# Mutations in an antibody Fv designed against nicotinamidase

Target, nicotinamidase: MDSSVRALIVVDMQPDFMEGGPLATQAGASILPSVAERMKSEDYASIVATQDWHPAGHVSFASEHNAEPFSVIDLYGHDQVLWPDHCIQGTEGAALHPDLPWQRVSAIIRKGDNPRVDSYSGFLNNWGPDGNRPPTGLAGWLRERGITHVDCCGLARDFCVKWTAEDAAAAGFETRFLWTLTRPVDDGNDDNVRADLEKAGVQVLDTAG

Starting Fv: VH: QVQLQESGPGLVKPSETLSLTCTVSGKSLKNVLLHWVRQAPGKGLEWLGVIFESGSTKYNTPFTSRLTISVDTSKNQFSLKLSSVTAADTAVYYCARQTWLYIFHWGQGTLVTVSS VL: EIVLTQSPDFQSVTPKEKVTITCRASQSVQRRLHWYQQKPDQSPKLLIKHASDLESGIPSRFSGSGSGTDFTLTINSLEAEDAATYYCQQDKAYPLTFGQGTKLEIK

Modelled complex:
Amino acid sequence: MDSSVRALIVVDMQPDFMEGGPLATQAGASILPSVAERMKSEDYASIVATQDWHPAGHVSFASEHNAEPFSVIDLYGHDQVLWPDHCIQGTEGAALHPDLPWQRVSAIIRKGDNPRVDSYSGFLNNWGPDGNRPPTGLAGWLRERGITHVDCCGLARDFCVKWTAEDAAAAGFETRFLWTLTRPVDDGNDDNVRADLEKAGVQVLDTAG
Amino acid sequence: QVQLQESGPGLVKPSETLSLTCTVSGKSLKNVLLHWVRQAPGKGLEWLGVIFESGSTKYNTPFTSRLTISVDTSKNQFSLKLSSVTAADTAVYYCARQTWLYIFHWGQGTLVTVSS
Amino acid sequence: EIVLTQSPDFQSVTPKEKVTITCRASQSVQRRLHWYQQKPDQSPKLLIKHASDLESGIPSRFSGSGSGTDFTLTINSLEAEDAATYYCQQDKAYPLTFGQGTKLEIK
Repeated sequence: MDSSVRALIVVDMQPDFMEGGPLATQAGASILPSVAERMKSEDYASIVATQDWHPAGHVSFASEHNAEPFSVIDLYGHDQVLWPDHCIQGTEGAALHPDLPWQRVSAIIRKGDNPRVDSYSGFLNNWGPDGNRPPTGLAGWLRERGITHVDCCGLARDFCVKWTAEDAAAAGFETRFLWTLTRPVDDGNDDNVRADLEKAGVQVLDTAG
Repeated sequence: QVQLQESGPGLVKPSETLSLTCTVSGKSLKNVLLHWVRQAPGKGLEWLGVIFESGSTKYNTPFTSRLTISVDTSKNQFSLKLSSVTAADTAVYYCARQTWLYIFHWGQGTLVTVSS
Repeated sequence: EIVLTQSPDFQSVTPKEKVTITCRASQSVQRRLHWYQQKPDQSPKLLIKHASDLESGIPSRFSGSGSGTDFTLTINSLEAEDAATYYCQQDKAYPLTFGQGTKLEIK
């Protein structure tokens, strides 16, 4: 496969999603060496990072609703999980993790900056008040550079990485999900995540290669 | 492969406290909701309550004065205490681990009989 | 409290028949309605989540439909192993509630 048409999307590799953070994935920091190795490979024309980037008081925060984390509310006609406060703009926990070679990244897509709309996918925000999912611009950025194939890795397997991969496939990119280079919020849902990805036409790769 | 196993006495005398422990193996208690549900013989399922990772609880209305749910993360366990039991509390008690996508992983259930 | 009412309470069925079970909520639960199967002496097993989403590993003969207050579980071409009690469950609001159950038996 010609590496000139392939991009790596590194999703939300931020301390707030790792051990010690408020929304820690299961063993999230354990993928740092392998993600770094993948970012250093010659397999990609472009490497793009996504970065969860919420204002304080974001609508997705349980604290904004005086509710328990992992509760669910109706938001604009859709289920919205309420999270612990996380990835607040300008905090250390919202920074891209210092152990990754960010100098190899061509673009950083910040998401979830609208205080009233959450965003899991690097391609589309979640549903807004009008019932649409506003684009982030990532698809256009990739198309302008001749990218037709994407590989997805990062955090969390069961949220931002899953939604990013599904949206990439829906946008017409040939999409691979680097399973072992992801970690979940809760791996109890792994079978469903795998099934949803396959139904969306995403190729799930169980090895680091 | 998450496994939940209820343990505790199968026989409890009226007016005493029913005490059960759920041991979770294969999966962490982090980022999940932990529930107790019961089923009286020949009857339907009855939700008792939930404990959140914060330690906060919500209990079904009939049980708010008698029910305590707690968690011990060092042992990967959570517990049920139901005080002042009567014969009406005889049931199979299930623990359950709920992911954020509303999927319950259920324990095997343990029958508790309230009888003198 | 959101009350879920299932119909029928009991049905005797023949293999390969189409079986329909309904669940009516006392107020809208949107799509936050789930279906469970419980066989004798076993824990409940999730079949359908969010009204219509088939759980991984569940046979495609099971399907769910509906939103708001009226929901349906369908078994297309019943198998003998489907003899069980079926429950709907909502998590739109606390307390979480279950329907009273629908027992299916094989003739």

The site combines hydrophobic target residues in strands (F70, V72, V81) and loops (A24, W83, F159, V185) with many polar ones. These include the acidic E68, D74 and D79, and a loop of D186, D187, G188 and N189 that leads into a helix bearing D191 and N192.

All structures and binding changes here are computational predictions, not experimental observations. Binder residues are marked HC (heavy chain) or LC (light chain) and numbered sequentially along each chain; unmarked residues belong to the target. Each step is compared with the baseline, the best design so far. The first baseline is the starting Fv, which cannot be placed reliably on the target.

## 1. HC positions 31 and 32

Mutating N to D at HC position 31 and V to Y at HC position 32 gives a poorer predicted binder. Neither design has a dependable pose, so contacts cannot explain the decline or assign it to one mutation. Both are dropped.

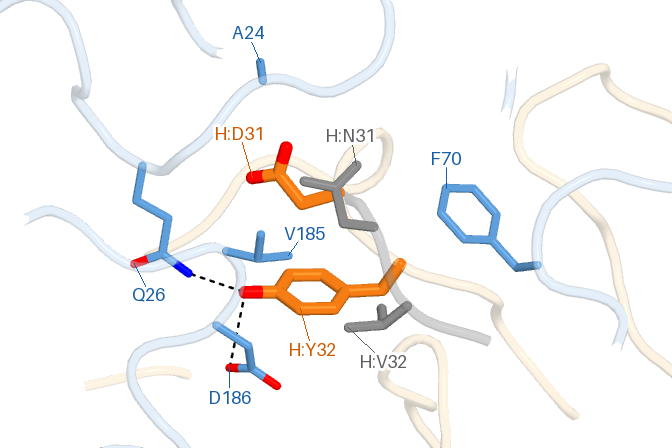
HC N to D at position 31 and V to Y at position 32, with old side chains gray, new ones orange, and target A24, Q26, F70, V185 and D186 blue. These views use one predicted model apiece and draw its polar contacts as dashes; the description keeps to bonds found in a majority of the models.

## 2. HC position 31

N to W at HC position 31 also makes a poorer predicted binder. Placement remains uncertain, leaving no structural account of why the large indole fares worse than the small amide. HC N31 stays.

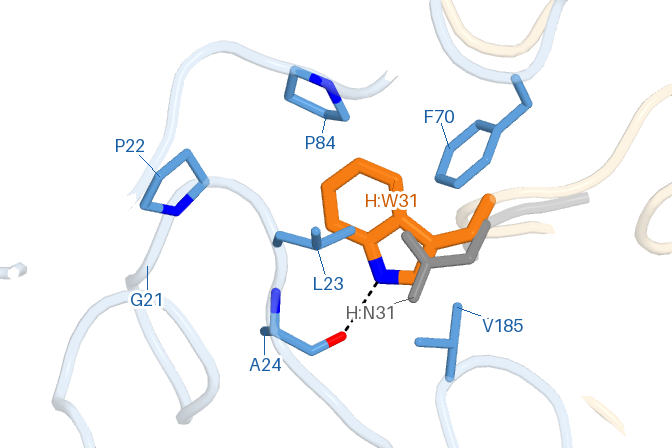
HC N to W at position 31, with target residues including A24, F70 and V185.

## 3. HC position 105

With H to N at HC position 105, predicted binding is about the same. Exchanging one polar side chain for another leaves the pose unresolved, and the starting design remains the baseline.

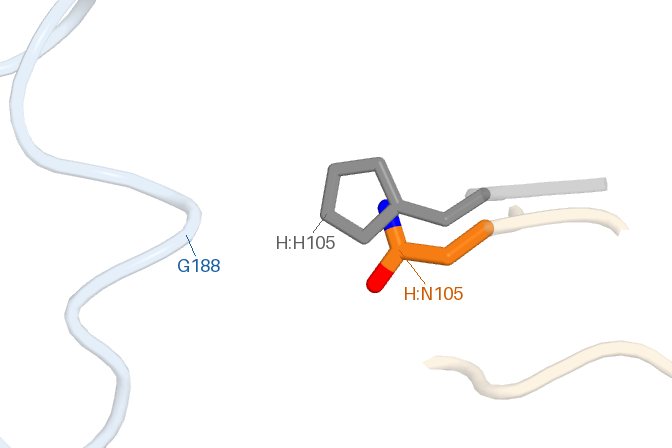
HC H to N at position 105, with target G188.

## 4. HC position 100

W to I at HC position 100 yields a far better predicted binder. The Fv now takes a defined pose, in which HC I100, in CDR-H3, nestles against F70, V81, W83, F159 and V185. A compact, branched hydrocarbon plausibly fits this hydrophobic cluster where tryptophan is too bulky. This variant becomes the baseline.

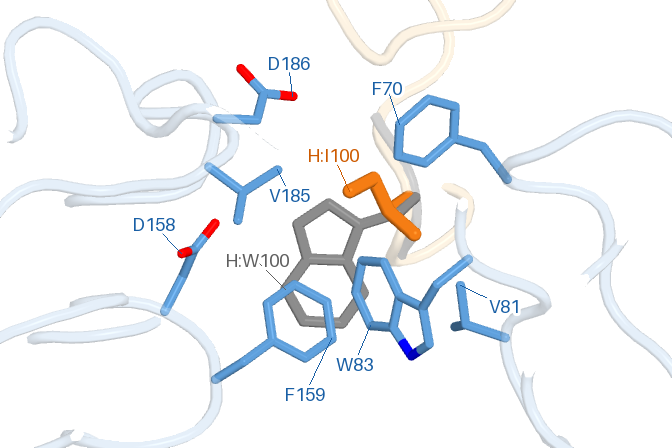
HC W to I at position 100, with target residues including F70, V81, W83, F159 and V185.

## 5. HC position 100

Changing I to R at HC position 100 produces a far poorer predicted binder. The defined pose disappears along with the isoleucine's packing, probably because a long, charged side chain is costly to bury among nonpolar groups. Together with the tryptophan result, this suggests that both shape and hydrophobicity matter. HC I100 is retained.

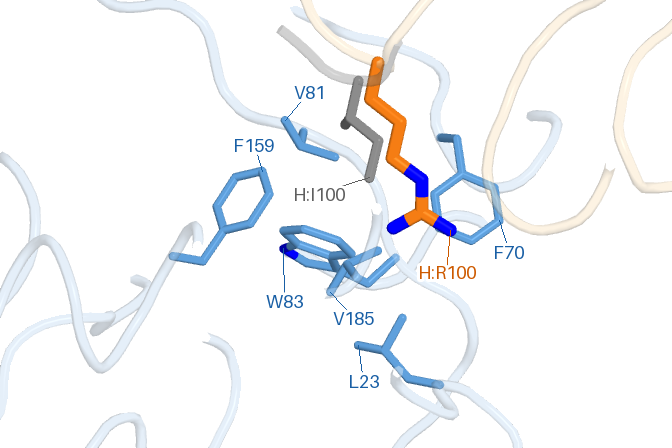
HC I to R at position 100, overlaid on the baseline pose, with target L23, F70, V81, W83, F159 and V185.

## 6. HC position 104

F to L at HC position 104 gives a better predicted binder and is carried forward. The phenylalanine has no consistent target contact, and the leucine only grazes G188, N189 and N192. Elsewhere in CDR-H3, HC Y102 gains hydrogen bonds to N189 and N192, while HC T99 loses its packing against D186, as does HC L101 against F159 and N189. The benefit may come from a resettling of the loop more than from the leucine's own contacts.

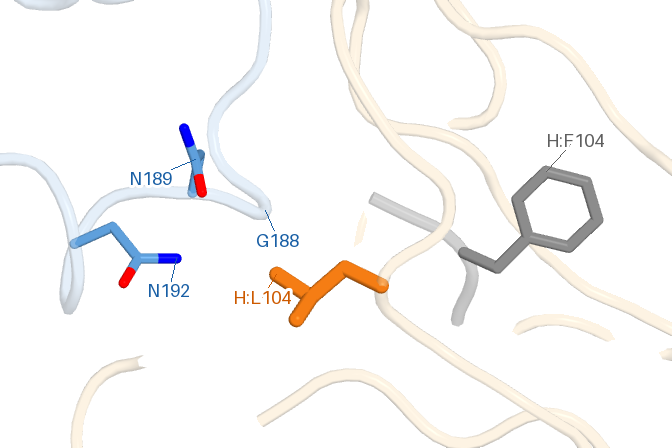
HC F to L at position 104, with target G188, N189 and N192.

## 7. HC position 52

The variant with F to Y at HC position 52 is a comparable predicted binder. Either ring rests against E68 from CDR-H2, and the added hydroxyl makes no new hydrogen bond to the target. The baseline keeps phenylalanine.

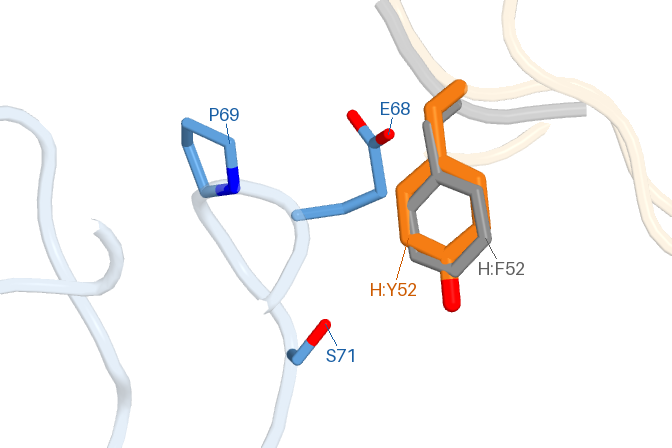
HC F to Y at position 52, with target E68, P69 and S71.

## 8. HC position 27

K to F at HC position 27 results in a poorer predicted binder and is not kept. HC K27, in CDR-H1, hydrogen-bonds to the D187 backbone and lies against D187 and G188, whereas phenylalanine merely brushes D187. Also lost are the packing of HC V32 against D186, that of HC I100 against F70, and the hydrogen bond from HC H105 to the G188 backbone. A hydrogen-bond donor here may help seat the Fv on this acidic loop.

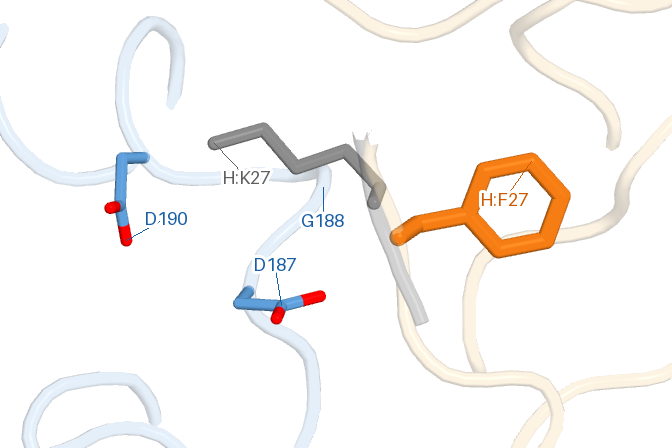
HC K to F at position 27, with target D187, G188 and D190.

## 9. HC position 102

Y to F at HC position 102 leaves predicted binding essentially unchanged. Removing the hydroxyl reduces the hydrogen bonds with N189 and N192 to glancing contact. Those bonds therefore seem dispensable, and are unlikely by themselves to explain step 6. HC Y102 stays.

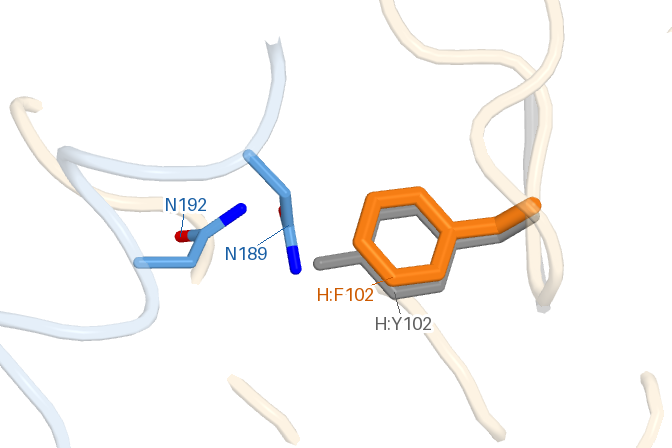
HC Y to F at position 102, with target N189 and N192.

## 10. HC position 56 and LC position 30

Together, S to F at HC position 56 and Q to V at LC position 30 make a far poorer predicted binder. The original residues, in CDR-H2 and CDR-L1, hydrogen-bond to E68 and D74 respectively; their replacements only pack against these acids. HC S54 also loses its bond to E68, HC H105 loses its bond to the G188 backbone, and HC F52 shifts from E68 to F70.

A new salt bridge from HC K27 to D187 and a hydrogen bond from the HC K30 backbone to Q26 do not compensate. Covering carboxylates with nonpolar groups is a plausible cost, but neither mutation can be singled out. Both are discarded.

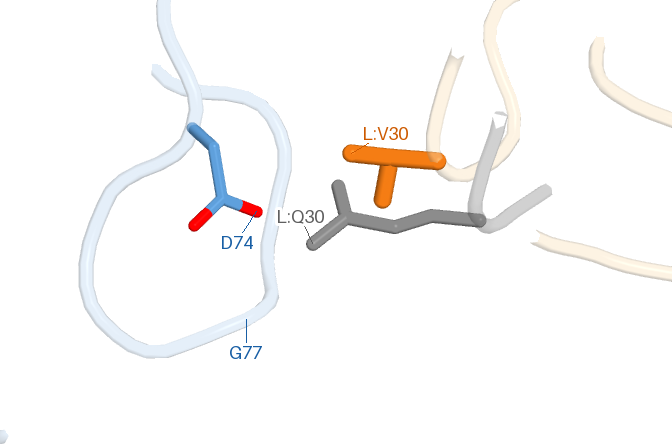
LC Q to V at position 30, with target D74 and G77.

## 11. HC position 53 and LC position 55

Combining E to V at HC position 53 with E to N at LC position 55 gives a better predicted binder. In CDR-H2, HC V53 packs against F70, which the glutamate scarcely reaches. In CDR-L2, LC N55 preserves the hydrogen bond to N192. Meanwhile HC S56 loses its packing against E68, and LC K49 its hydrogen bond to N192.

Valine suits an aromatic neighbor, and removing negative charges may ease repulsion from an acidic site, although the individual contributions are unknown. Both mutations enter the baseline.

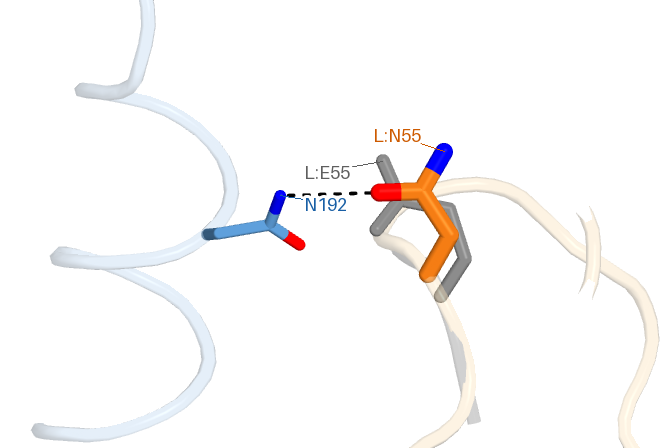
LC E to N at position 55, with target N192.

## 12. HC position 104

L to Y at HC position 104 makes little difference to predicted binding. Leucine, which in this baseline packs against N189, gives way to a tyrosine that packs against D191 and hydrogen-bonds to it. The trade appears even, so ring size alone is unlikely to explain phenylalanine's poorer showing. HC L104 is retained.

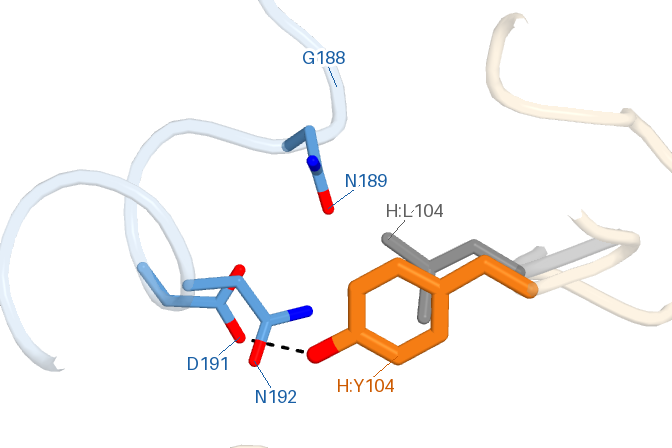
HC L to Y at position 104, with target G188, N189, D191 and N192.

## 13. HC position 27

After K to N at HC position 27, the design is a similar predicted binder. Asparagine gives up lysine's packing against D187 and G188 but still hydrogen-bonds to D187. HC R97 loses its salt bridge to D187, and LC K49 gains packing against N192. Set beside step 8, this suggests that hydrogen bonding matters more here than positive charge. The baseline keeps lysine.

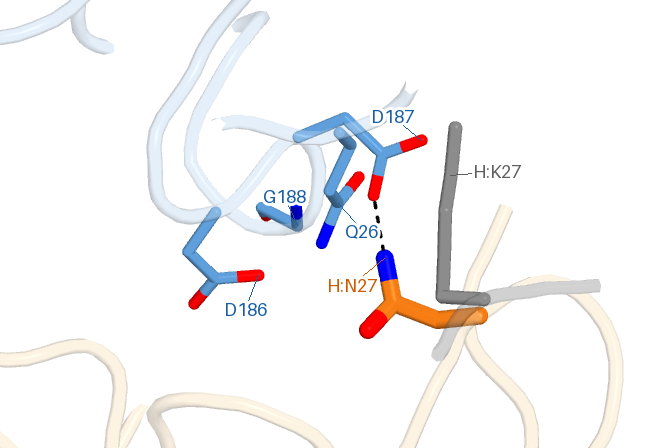
HC K to N at position 27, with target Q26, D186, D187 and G188.

## 14. HC position 56

Mutating S to A at HC position 56 leaves predicted binding about level. Packing replaces the hydrogen bond to E68, and HC Y102 gains packing against N189. The serine's bond thus looks expendable, and the decline in step 10 may instead reflect phenylalanine's bulk, the LC mutation, or both. Alanine is not adopted.

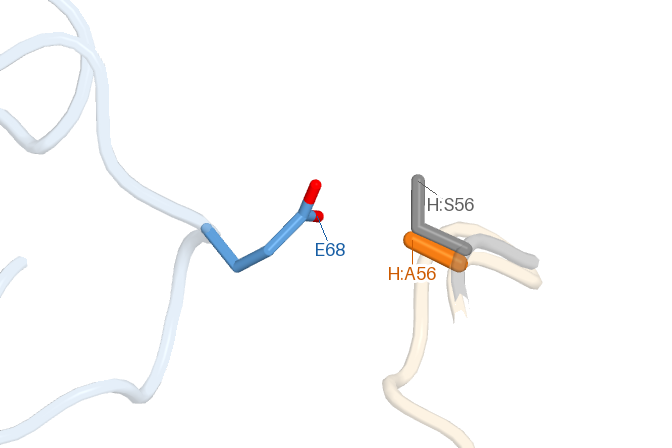
HC S to A at position 56, with target E68.

## 15. LC position 30

Q to R at LC position 30 gives a roughly equivalent predicted binder. Arginine keeps the packing against D74 and replaces glutamine's hydrogen bond with salt bridges to D74 and D79. HC Y102 gains packing against N189, and LC K49 against N192. The added contacts bring no clear benefit, perhaps because stripping water from the charges offsets their attraction. LC Q30 stays.

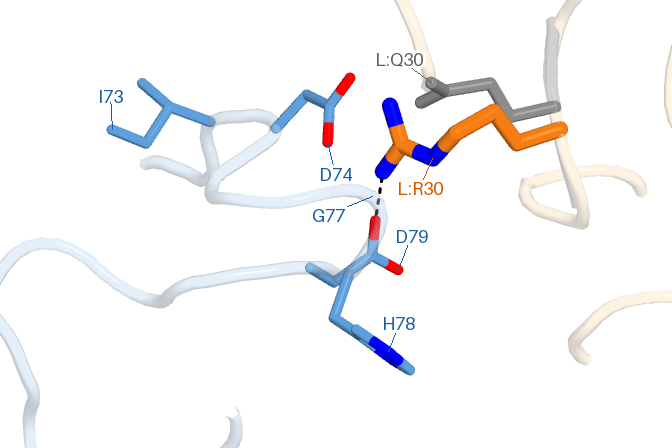
LC Q to R at position 30, with target I73, D74, G77, H78 and D79.

## The resulting design and the target's preferences

The best design is the baseline set in step 11, a far better predicted binder than the start, with a confidently modelled interface. Its HC carries E to V at position 53, W to I at position 100 and F to L at position 104, and its LC carries E to N at position 55.

Final Fv: VH: QVQLQESGPGLVKPSETLSLTCTVSGKSLKNVLLHWVRQAPGKGLEWLGVIFVSGSTKYNTPFTSRLTISVDTSKNQFSLKLSSVTAADTAVYYCARQTILYILHWGQGTLVTVSS VL: EIVLTQSPDFQSVTPKEKVTITCRASQSVQRRLHWYQQKPDQSPKLLIKHASDLNSGIPSRFSGSGSGTDFTLTINSLEAEDAATYYCQQDKAYPLTFGQGTKLEIK

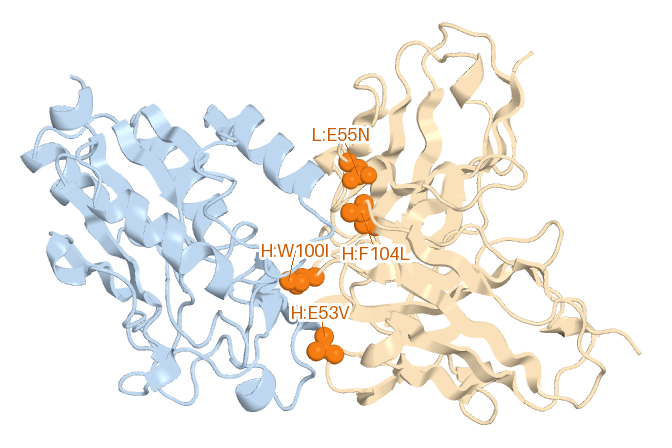
The whole final complex, with the target pale blue, the binder pale orange and side chains that differ from the start as orange spheres.

Above all, the predictions favor a compact hydrophobic residue at HC position 100, where isoleucine meets F70, V81, W83, F159 and V185. They also favor leucine or tyrosine over phenylalanine at HC position 104, and a hydrogen-bond donor such as lysine or asparagine at HC position 27, facing D187. HC V53 and LC N55 are preferred, as a pair, to glutamates.

Polar contacts surround this core in the model. HC R97 pairs with D186 and D187, HC S54 bonds to E68, and HC N31, HC H105 and LC R32 bond to the target backbone. There is latitude for phenylalanine or tyrosine at HC positions 52 and 102, serine or alanine at HC position 56, and glutamine or arginine at LC position 30, so an extra hydrogen bond or salt bridge need not improve predicted binding.

The predictions disfavor tryptophan or arginine at HC position 100, phenylalanine at HC position 27 and tryptophan at HC position 31. They also disfavor HC D31 combined with HC Y32, and the joint placement of nonpolar HC F56 and LC V30 against the target's E68 and D74.